# Mutating a minibinder against a PadR domain

The target is a PadR transcription regulator N-terminal domain-containing protein from Caldisericota.

Target sequence: MERYKKCSIVSLLLKVAEEKNPFKISFFSSRKLIAFYILYLLNKKDFYGQELMLKIQEDSKGMWIANPGFVYPVLKRLRREGLIEGAWSKDSPHPRLIYSMTEKGKSEYKEVYSVLKGKYDEFLEKLEMLKKEVFSNERNSK

Starting binder: DDKYIEVFKFILELVEEVFKDSNSSSGKNDEKLFNNKLGYVMDRVHEEFGDEFDDDDEDIYQIIYQIIKLLLRLLKKLSQ

The two are predicted to dock like this:
Amino acid sequence: MERYKKCSIVSLLLKVAEEKNPFKISFFSSRKLIAFYILYLLNKKDFYGQELMLKIQEDSKGMWIANPGFVYPVLKRLRREGLIEGAWSKDSPHPRLIYSMTEKGKSEYKEVYSVLKGKYDEFLEKLEMLKKEVFSNERNSK
Amino acid sequence: DDKYIEVFKFILELVEEVFKDSNSSSGKNDEKLFNNKLGYVMDRVHEEFGDEFDDDDEDIYQIIYQIIKLLLRLLKKLSQ
């Protein structure tokens, strides 16, 4: 029953799926959503920290400000939990710490993706009901 | 308490070292070289001191990054 589910970043991401108010500002700008996006990016290829910060800001079209205060604590935690690893590059006079996803990280990412996808689909279904019931019919009664 | 002074001393020494390593004034690569130096120093600080910072202290990483950036810019300006 009590199996490390409270200490991992995956466990924290699954708590996002338990959030009942999806319009809460902290839900959309939380460290947890940035952590999920970092896992998504690392599942595709290797990155270093500055590159991740720039990519997140570019992909979100500036809606997310992924500064060092958000990115480095996430990277530290993912690395401590064994989901990613870091290796220094050897191809410049100032090497870069390149992050890559471990096999454990890939496995846990797939689980988190599945859960969050289901929550997202559930949320969209509620919005479609609101569109049909509230925004297309409400004015007829008055 | 004294660890933040140690972090600052480490940053000063590393920034000075990195600034001296490659002072080529190629205009086409100046921004890339600056960003590489900034990223390297930040990565070194994170590796050396990251375990000593509170996971919830977002401000310290942001402050450190801005200090490194400012020091590199100051050294470049003073060298001109």
């Amino acid at each position: 029953m009590e199996r490390y589910k409270k200490c991992s970043i995956v466990s924290l991401l699954l708590k996002v799926a338990e959030e009942k108010n999806p319009f809460k500002i902290s839900f959309f700008s939380s460290r947890k959503l940035i952590a999920f996006y970092i896992l998504y990016l690392l599942n595709k290829k290797d990155f270093y920290g500055q590159e991740l910060m720039l990519k997140i800001q570019e992909d979100s079209k500036g809606m997310w400000i992924a500064n060092p205060g958000f990115v480095y604590p996430v990277l530290k935690r993912l690395r401590r939990e064994g989901l990613i690893e870091g290796a220094w590059s050897k191809d410049s006079p100032h090497p870069r710490l390149i992050y890559s996803m471990t096999e454990k990280g890939k496995s846990e990412y797939k689980e988190v993706y599945s859960v969050l996808k289901g929550k997202y689909d559930e949320f969209l279904e509620k919005l479609e009901m609101l569109k049909k019931e509230v925004f297309s019919n409400e004015r007829n009664s008055k | 308490d004294d660890k933040y002074i140690e972090v600052f001393k480490f940053i000063l020494e590393l920034v000075e070292e990195v600034f001296k390593d490659s002072n080529s004034s190629s205009g086409k690569n100046d921004e890339k070289l600056f960003n590489n130096k900034l990223g390297y120093v930040m990565d070194r600080v994170h590796e050396e001191f990251g375990d000593e910072f509170d996971d919830d202290d977002e401000d310290i990483y942001q402050i450190i990054y801005q200090i490194i950036k400012l020091l590199l810019r100051l050294l470049k300006k003073l060298s001109q």

All structures and binding outcomes here are computed predictions, not measurements.

## Round 1

What does asparagine in place of Gln62, in the binder's third helix, do?

It is predicted to strengthen binding, and Asn62 enters the working design. The shorter amide still rests against the target's Asn67 and adds a hydrogen bond to the backbone of Gly69, probably because its reach suits that gap. Elsewhere, binder Tyr61 gains a hydrogen bond to target Lys76, while binder Asp21 loses one to target His94.

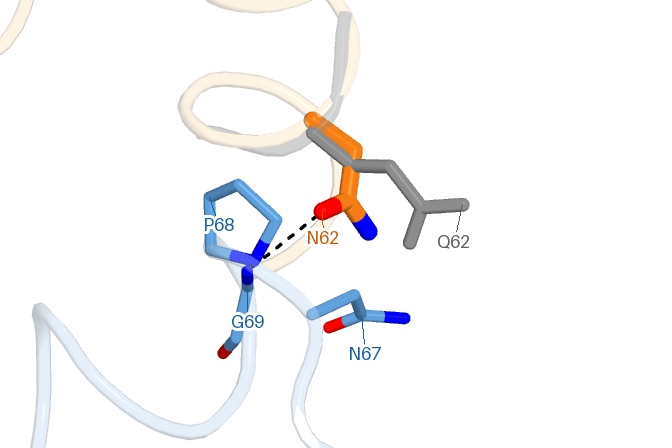
Asparagine in place of Gln62 near Asn67, Pro68 and Gly69, with the old side chain gray, the new one orange and target residues blue. Only one of the repeated predictions is pictured each time, with dashes for its possible hydrogen bonds; a bond that most other predictions lack is treated as absent in the text.

## Round 2

How does the binder fare with tyrosine in place of Phe10, glutamate in place of Asp21 and alanine in place of Glu58?

Computed binding holds level, so none is kept. Position 10 stays off the interface, and Glu21 reaches the target's Pro93. Ala58 touches only target Gly69, giving up Phe70 and a salt bridge with Arg31. That bridge may be dispensable, although the other mutations could mask a cost.

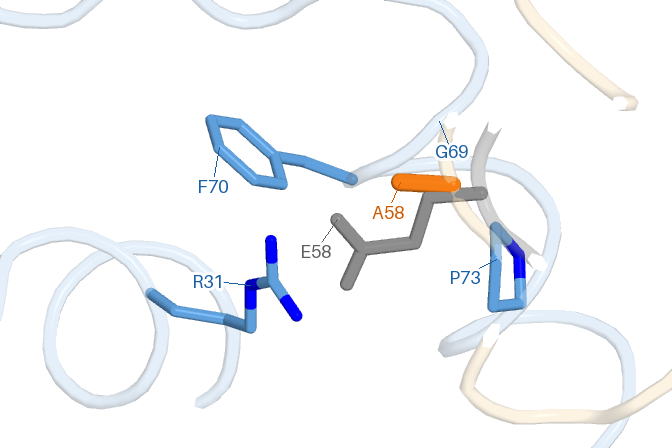
Alanine in place of Glu58, with target Arg31, Gly69, Phe70 and Pro73.

## Round 3

Does arginine in place of Ser25, in the binder's first helix, matter?

Predicted binding is essentially unchanged, and the working design keeps serine. Neither side chain makes steady contact with the target, so the added charge has no evident partner.

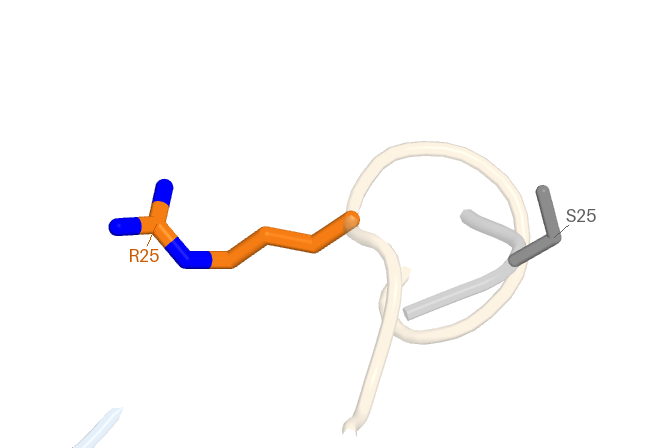
Arginine in place of Ser25, the old binder laid onto the new pose, with no target residue close enough to draw.

## Round 4

What about isoleucine in place of Gly27, in a binder loop?

Computed binding again stays about the same, and glycine remains. Neither residue has a lasting target contact, and the loop appears to tolerate a branched side chain.

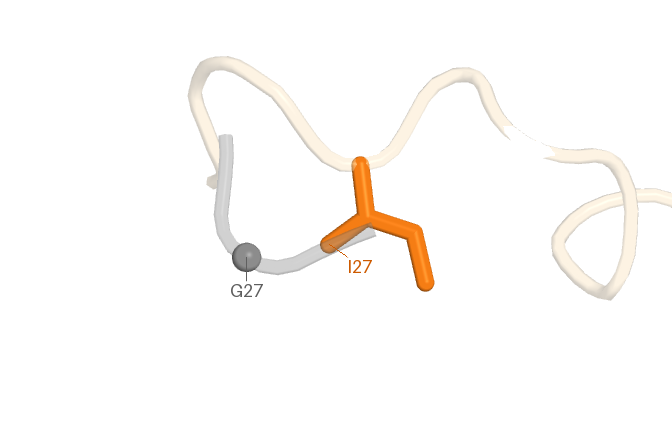
Isoleucine in place of Gly27, the old binder laid onto the new pose, with no target residue within drawing range.

## Round 5

What follows from methionine in place of His46, arginine in place of Glu47 and valine in place of Tyr65?

The trio is predicted to weaken binding greatly and is dropped. The binder can no longer be placed reliably, so only its old contacts offer clues. His46 lay against target Tyr72 and Lys76, Glu47 paired with target Arg79, and Tyr65 covered target Met53 and Pro68. Arginine might repel Arg79 and valine might leave a gap, but neither effect is isolated.

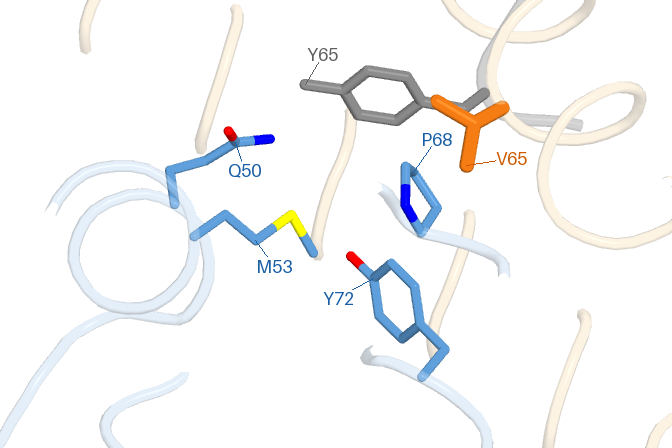
Valine in place of Tyr65, with target Gln50, Met53, Pro68 and Tyr72.

## Round 6

What happens with leucine in place of Asp43, midway along the binder's second helix?

Computed binding goes down sharply, and aspartate stays. Asp43 nestles against the target's Trp88 and Leu97 while hydrogen bonding to Tyr72 and the Leu97 backbone. With leucine, no dependable binding geometry emerges. Despite its hydrophobic neighbors, this site seems to need hydrogen bonds that leucine's side chain cannot make.

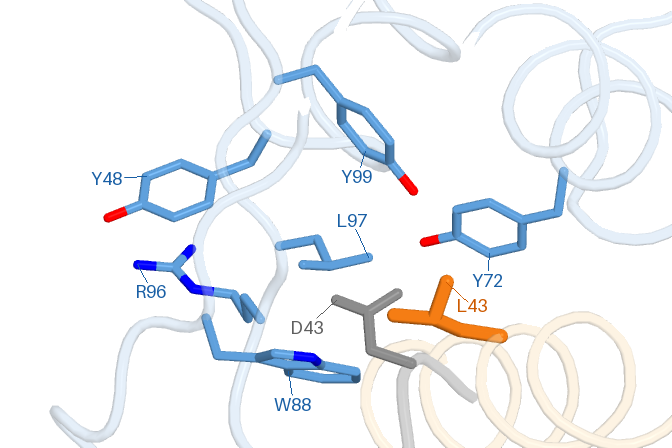
Leucine in place of Asp43, with target Tyr48, Tyr72, Trp88, Arg96, Leu97 and Tyr99.

## Round 7

How does methionine in place of Glu58, in the binder's third helix, compare?

Predicted stability is about equal, so glutamate stays. Methionine keeps contact with target Gly69 and Phe70 but loses Arg31, and binder Tyr61 loses its hydrogen bond to target Lys76. With no companion mutation, this is better evidence that the Arg31 salt bridge is optional.

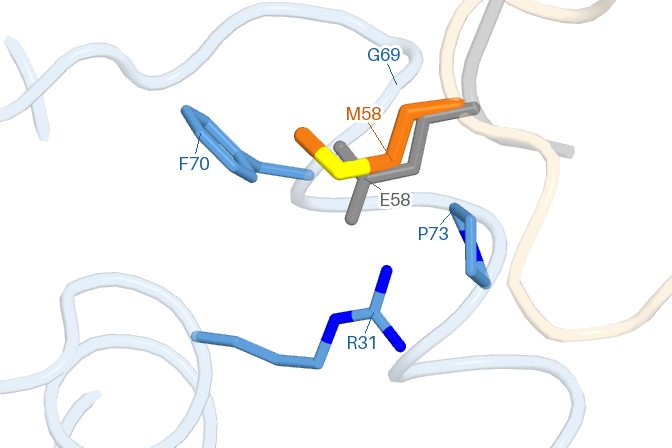
Methionine in place of Glu58, with target Arg31, Gly69, Phe70 and Pro73.

## Round 8

What is the effect of asparagine in place of Asp56, in the loop before the binder's third helix?

Computed binding hardly moves, and the mutation is left behind. The neutral amide gives up a salt bridge with the target's Arg77 and finds no steady replacement. Ion pairs exposed to water often contribute little, which may apply here.

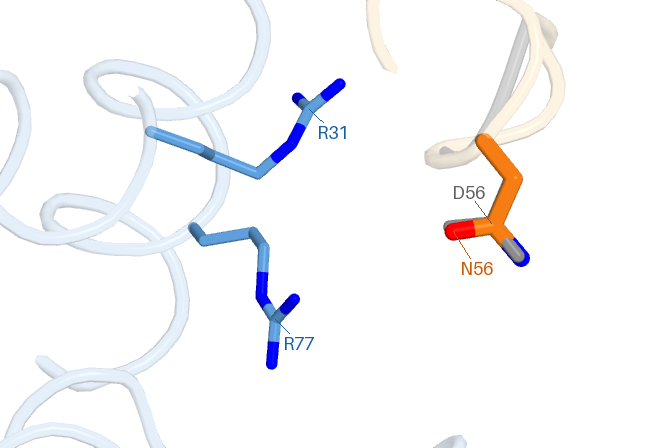
Asparagine in place of Asp56, with target Arg31 and Arg77.

## Round 9

What comes of threonine in place of Tyr65, in the binder's third helix?

It is predicted to destabilize the complex, so tyrosine remains. The ring spanned target Met53 and Pro68, whereas threonine reaches only Pro68. Binder Tyr61 also loses its bond to target Lys76, but that happened harmlessly in round 7, making reduced hydrophobic coverage the likelier cause.

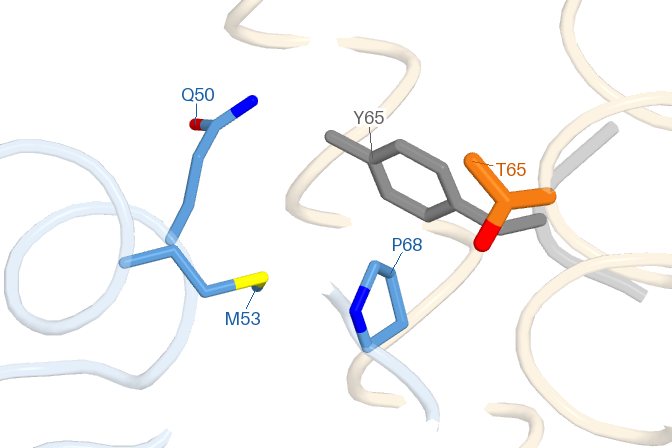
Threonine in place of Tyr65, with target Gln50, Met53 and Pro68.

## Round 10

How does the binder's second helix take aspartate in place of Asn36, serine in place of Lys37, glutamate in place of Leu38 and valine in place of Glu47?

Computed binding goes down, and all four are discarded. Val47 still touches target Trp88 but cannot pair with Arg79, and Asp36 keeps only one of two hydrogen bonds to target Arg96. Glu38, like leucine, just grazes target Gln50. New hydrogen bonds from binder Ser37 and Asp21 to target His94 apparently do not compensate. The lost salt bridge is a plausible cause, though not an isolated one.

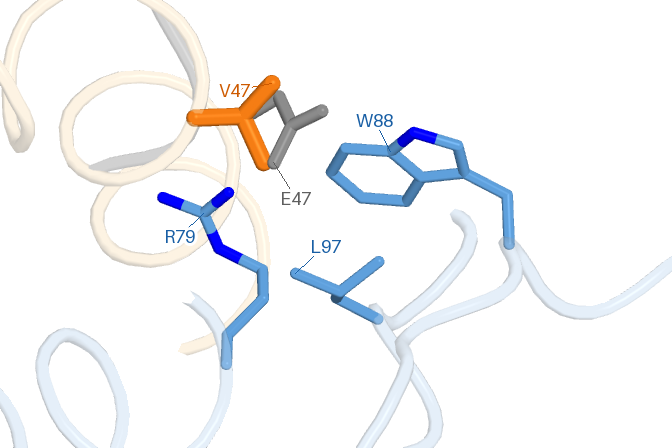
Valine in place of Glu47, with target Arg79, Trp88 and Leu97.

## Round 11

What results from aspartate in place of Ser22, glutamate in place of Asn35 and serine in place of Tyr40?

Predicted binding is much as before, and the working design stands. Ser40 gives up the ring's contact with target Trp88 but still touches His94 and hydrogen bonds to the Pro95 backbone. Glu35 adds a hydrogen bond to target Gln50, while Asp22 finds no steady partner. Polar gains may offset lost packing.

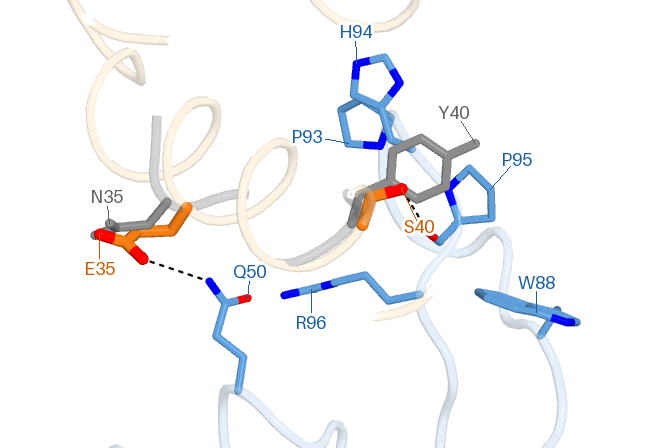
Serine in place of Tyr40 and glutamate in place of Asn35, with target Gln50, Trp88, Pro93, His94, Pro95 and Arg96.

## Round 12

How about asparagine in place of Asp43, tyrosine in place of Phe53 and arginine in place of Tyr65?

These are predicted to destabilize the complex severely, and none survives. The binder's position becomes too uncertain to assign contacts. Asparagine removes the charge from a residue that bonded to target Tyr72 and Leu97, and arginine puts a charge where a ring covered target Met53 and Pro68. Either could be costly. Phe53 bonded to target Lys76 through its backbone, which tyrosine could in principle also do.

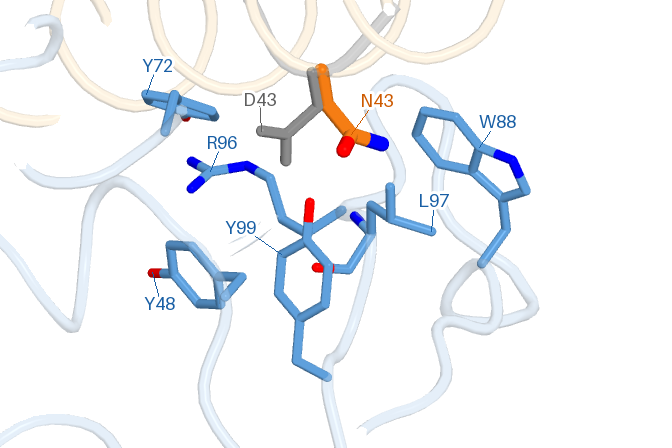
Asparagine in place of Asp43, the variant laid onto the earlier design's pose, with target Tyr48, Tyr72, Trp88, Arg96, Leu97 and Tyr99.

## Round 13

What does aspartate in place of Glu47, in the binder's second helix, do?

Computed binding stays level, and glutamate is retained. The shorter acid preserves the salt bridge with target Arg79, adds a hydrogen bond to Trp88 and touches Leu97. Together with the arginine and valine variants, this suggests that charge matters more here than length.

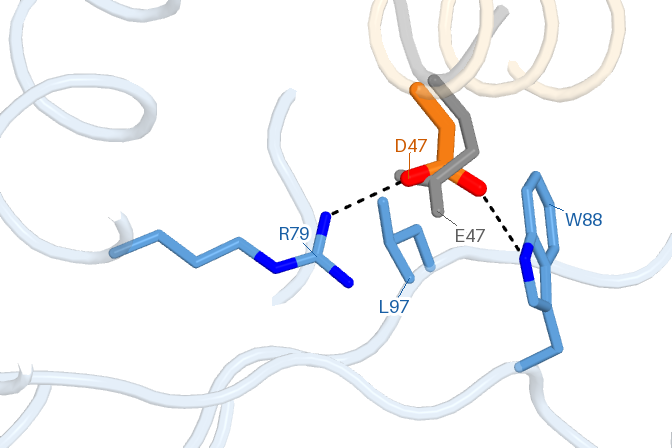
Aspartate in place of Glu47, with target Arg79, Trp88 and Leu97.

## Round 14

What happens with asparagine in place of both Asp21 and Asp55, leucine in place of Glu58 and threonine in place of Tyr61?

Computed binding goes down steeply, so the set is rejected. Asn55 loses salt bridges with target Lys76 and Arg80, and neither Asn21 nor Leu58 holds a steady contact. Tyr61 lay across target Pro68, Tyr72 and Pro73, but threonine touches only Gly69. The backbone bonds from binder Gly50 and Phe53 to target Lys76 also vanish. Since positions 21 and 58 have tolerated change, suspicion falls on 55 and 61.

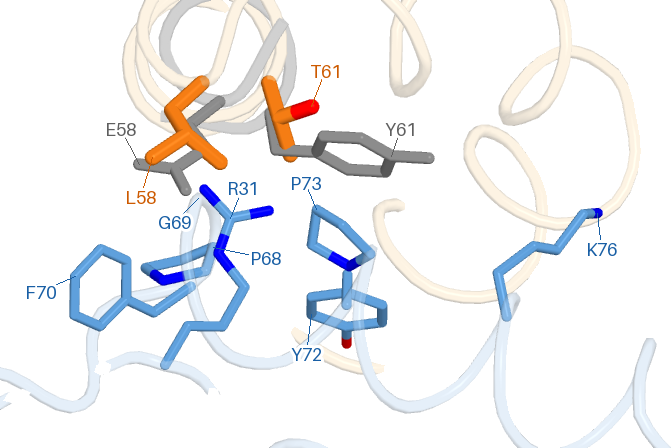
Threonine in place of Tyr61 and leucine in place of Glu58, with target Arg31, Pro68, Gly69, Phe70, Tyr72, Pro73 and Lys76.

## Round 15

How does the binder fare with glutamine in place of Tyr40, tyrosine in place of Asp55 and glutamine in place of Asn62?

The combination is predicted to weaken binding drastically and is set aside. No trustworthy bound arrangement is found. Gln62 undoes round 1, and Gln40 removes a ring from target Trp88, His94 and Pro95, yet earlier designs managed with Gln62 or without that ring. This points tentatively to Tyr55, which is bulky and cannot form salt bridges with target Lys76 and Arg80.

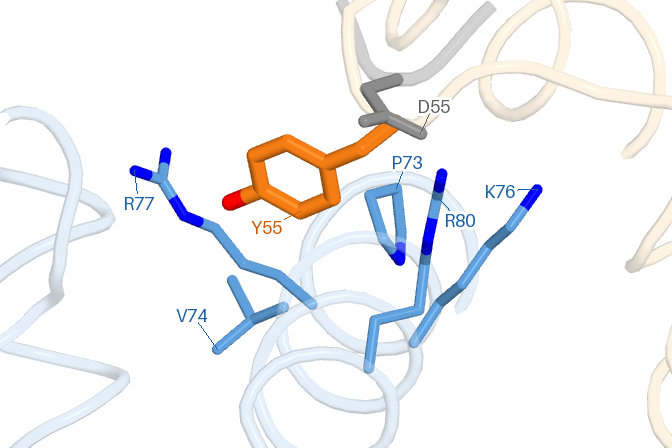
Tyrosine in place of Asp55, with target Pro73, Val74, Lys76, Arg77 and Arg80.

## Round 16

What follows from glutamate in place of Asp21, lysine in place of Gly27 and phenylalanine in place of His46?

Computed binding goes up, and all three join the working design. Glu21 only brushes target Pro93 and His94, and Lys27 has no steady contact. Phe46 meets the same target residues as histidine, Tyr72 and Lys76, while binder Glu47 now touches target Leu97. A less polar ring may fit better against the tyrosine and the lysine's hydrocarbon stem, but the contacts alone do not settle the credit.

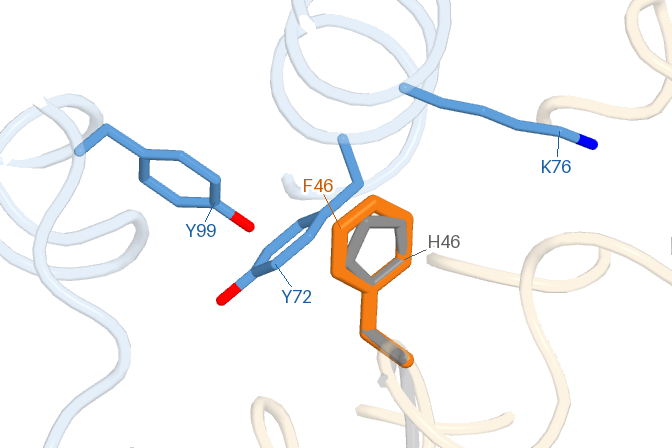
Phenylalanine in place of His46, with target Tyr72, Lys76 and Tyr99.

## Round 17

What comes of aspartate in place of Ser22, arginine in place of Ser25, alanine in place of Lys37 and tryptophan in place of Tyr65?

They are predicted to stabilize the complex and are carried forward together. Trp65 covers target Gln50, Met53 and Pro68, trading a hydrogen bond to Gln50 for broader packing. Asp22 now hydrogen bonds to target His94, from which Ala37 largely withdraws, and Arg25 remains off the interface. Binder Asn36 swaps a bond to target Arg96 for one to the His94 backbone and joins binder Leu33 against target Pro93. Both the larger ring and the rearranged loop contacts may contribute.

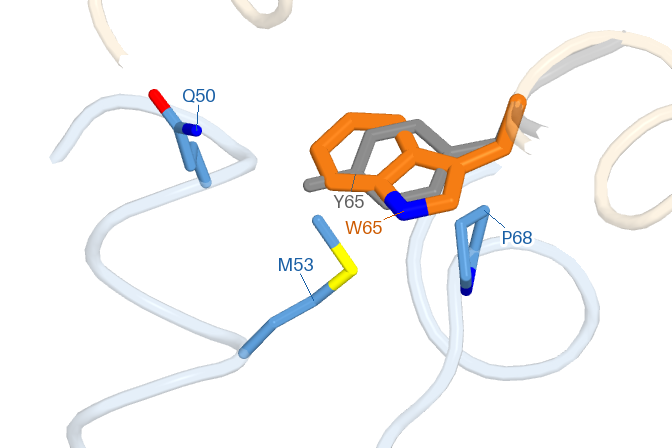
Tryptophan in place of Tyr65, with target Gln50, Met53 and Pro68.

## Round 18

What is the effect of proline in place of Leu14, serine in place of Asp22, lysine in place of Asn35 and histidine in place of Phe46?

Computed binding goes down heavily, and the working design is left intact. Ser22 loses target His94, although binder Glu21 gains a bond to it. His46 keeps target Tyr72 and Lys76 but misses Leu75, which Phe46 had come to touch. Lys35 retains the backbone bond to target Gln50. These modest changes hardly explain the drop. Pro14 has no steady target contact, but it may disrupt the binder's first helix.

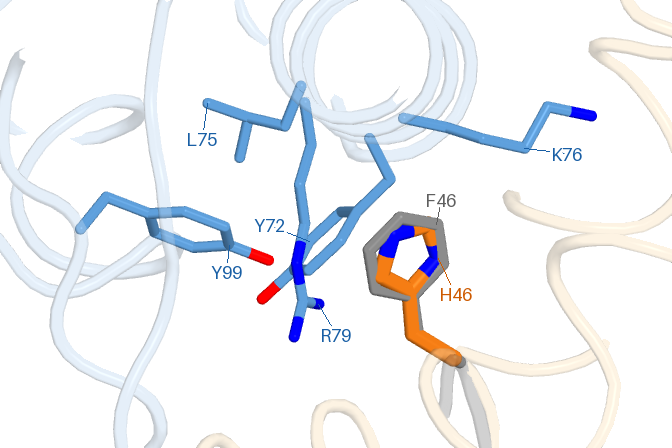
Histidine in place of Phe46, with target Tyr72, Leu75, Lys76, Arg79 and Tyr99.

## What this target wants

The best design comes from round 17, combining its mutations with those of rounds 1 and 16. Its interface is modelled with confidence, and it is predicted to bind far better than the starting binder.

Final binder: DDKYIEVFKFILELVEEVFKEDNSRSKKNDEKLFNNALGYVMDRVFEEFGDEFDDDDEDIYNIIWQIIKLLLRLLKKLSQ

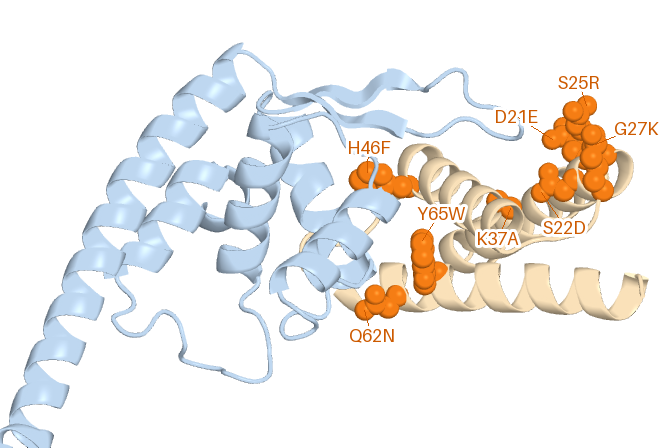
The final complex, with the target pale blue, the binder pale orange and side chains that differ from the start as orange spheres.

The predictions favor an interface carried by the binder's second and third helices and the loop between them. Single mutations support aspartate at 43, bonding to target Tyr72 and the Leu97 backbone, asparagine at 62, reaching the target's Gly69 backbone, and a large aromatic at 65, covering target Met53 and Pro68.

Mostly from combined mutations, they also favor an acid at 47 for target Arg79, aspartate at 55 for target Lys76 and Arg80, tyrosine at 61 over target Tyr72 and Pro73, phenylalanine at 46 beside target Tyr72, and perhaps aspartate at 22 for target His94. Binder positions 25, 27, 56 and 58 appear forgiving.

The predictions argue against leucine at 43 and a small side chain at 65 and, less directly, against removing the charge at 47 or 55, shrinking Tyr61 or putting proline inside a helix.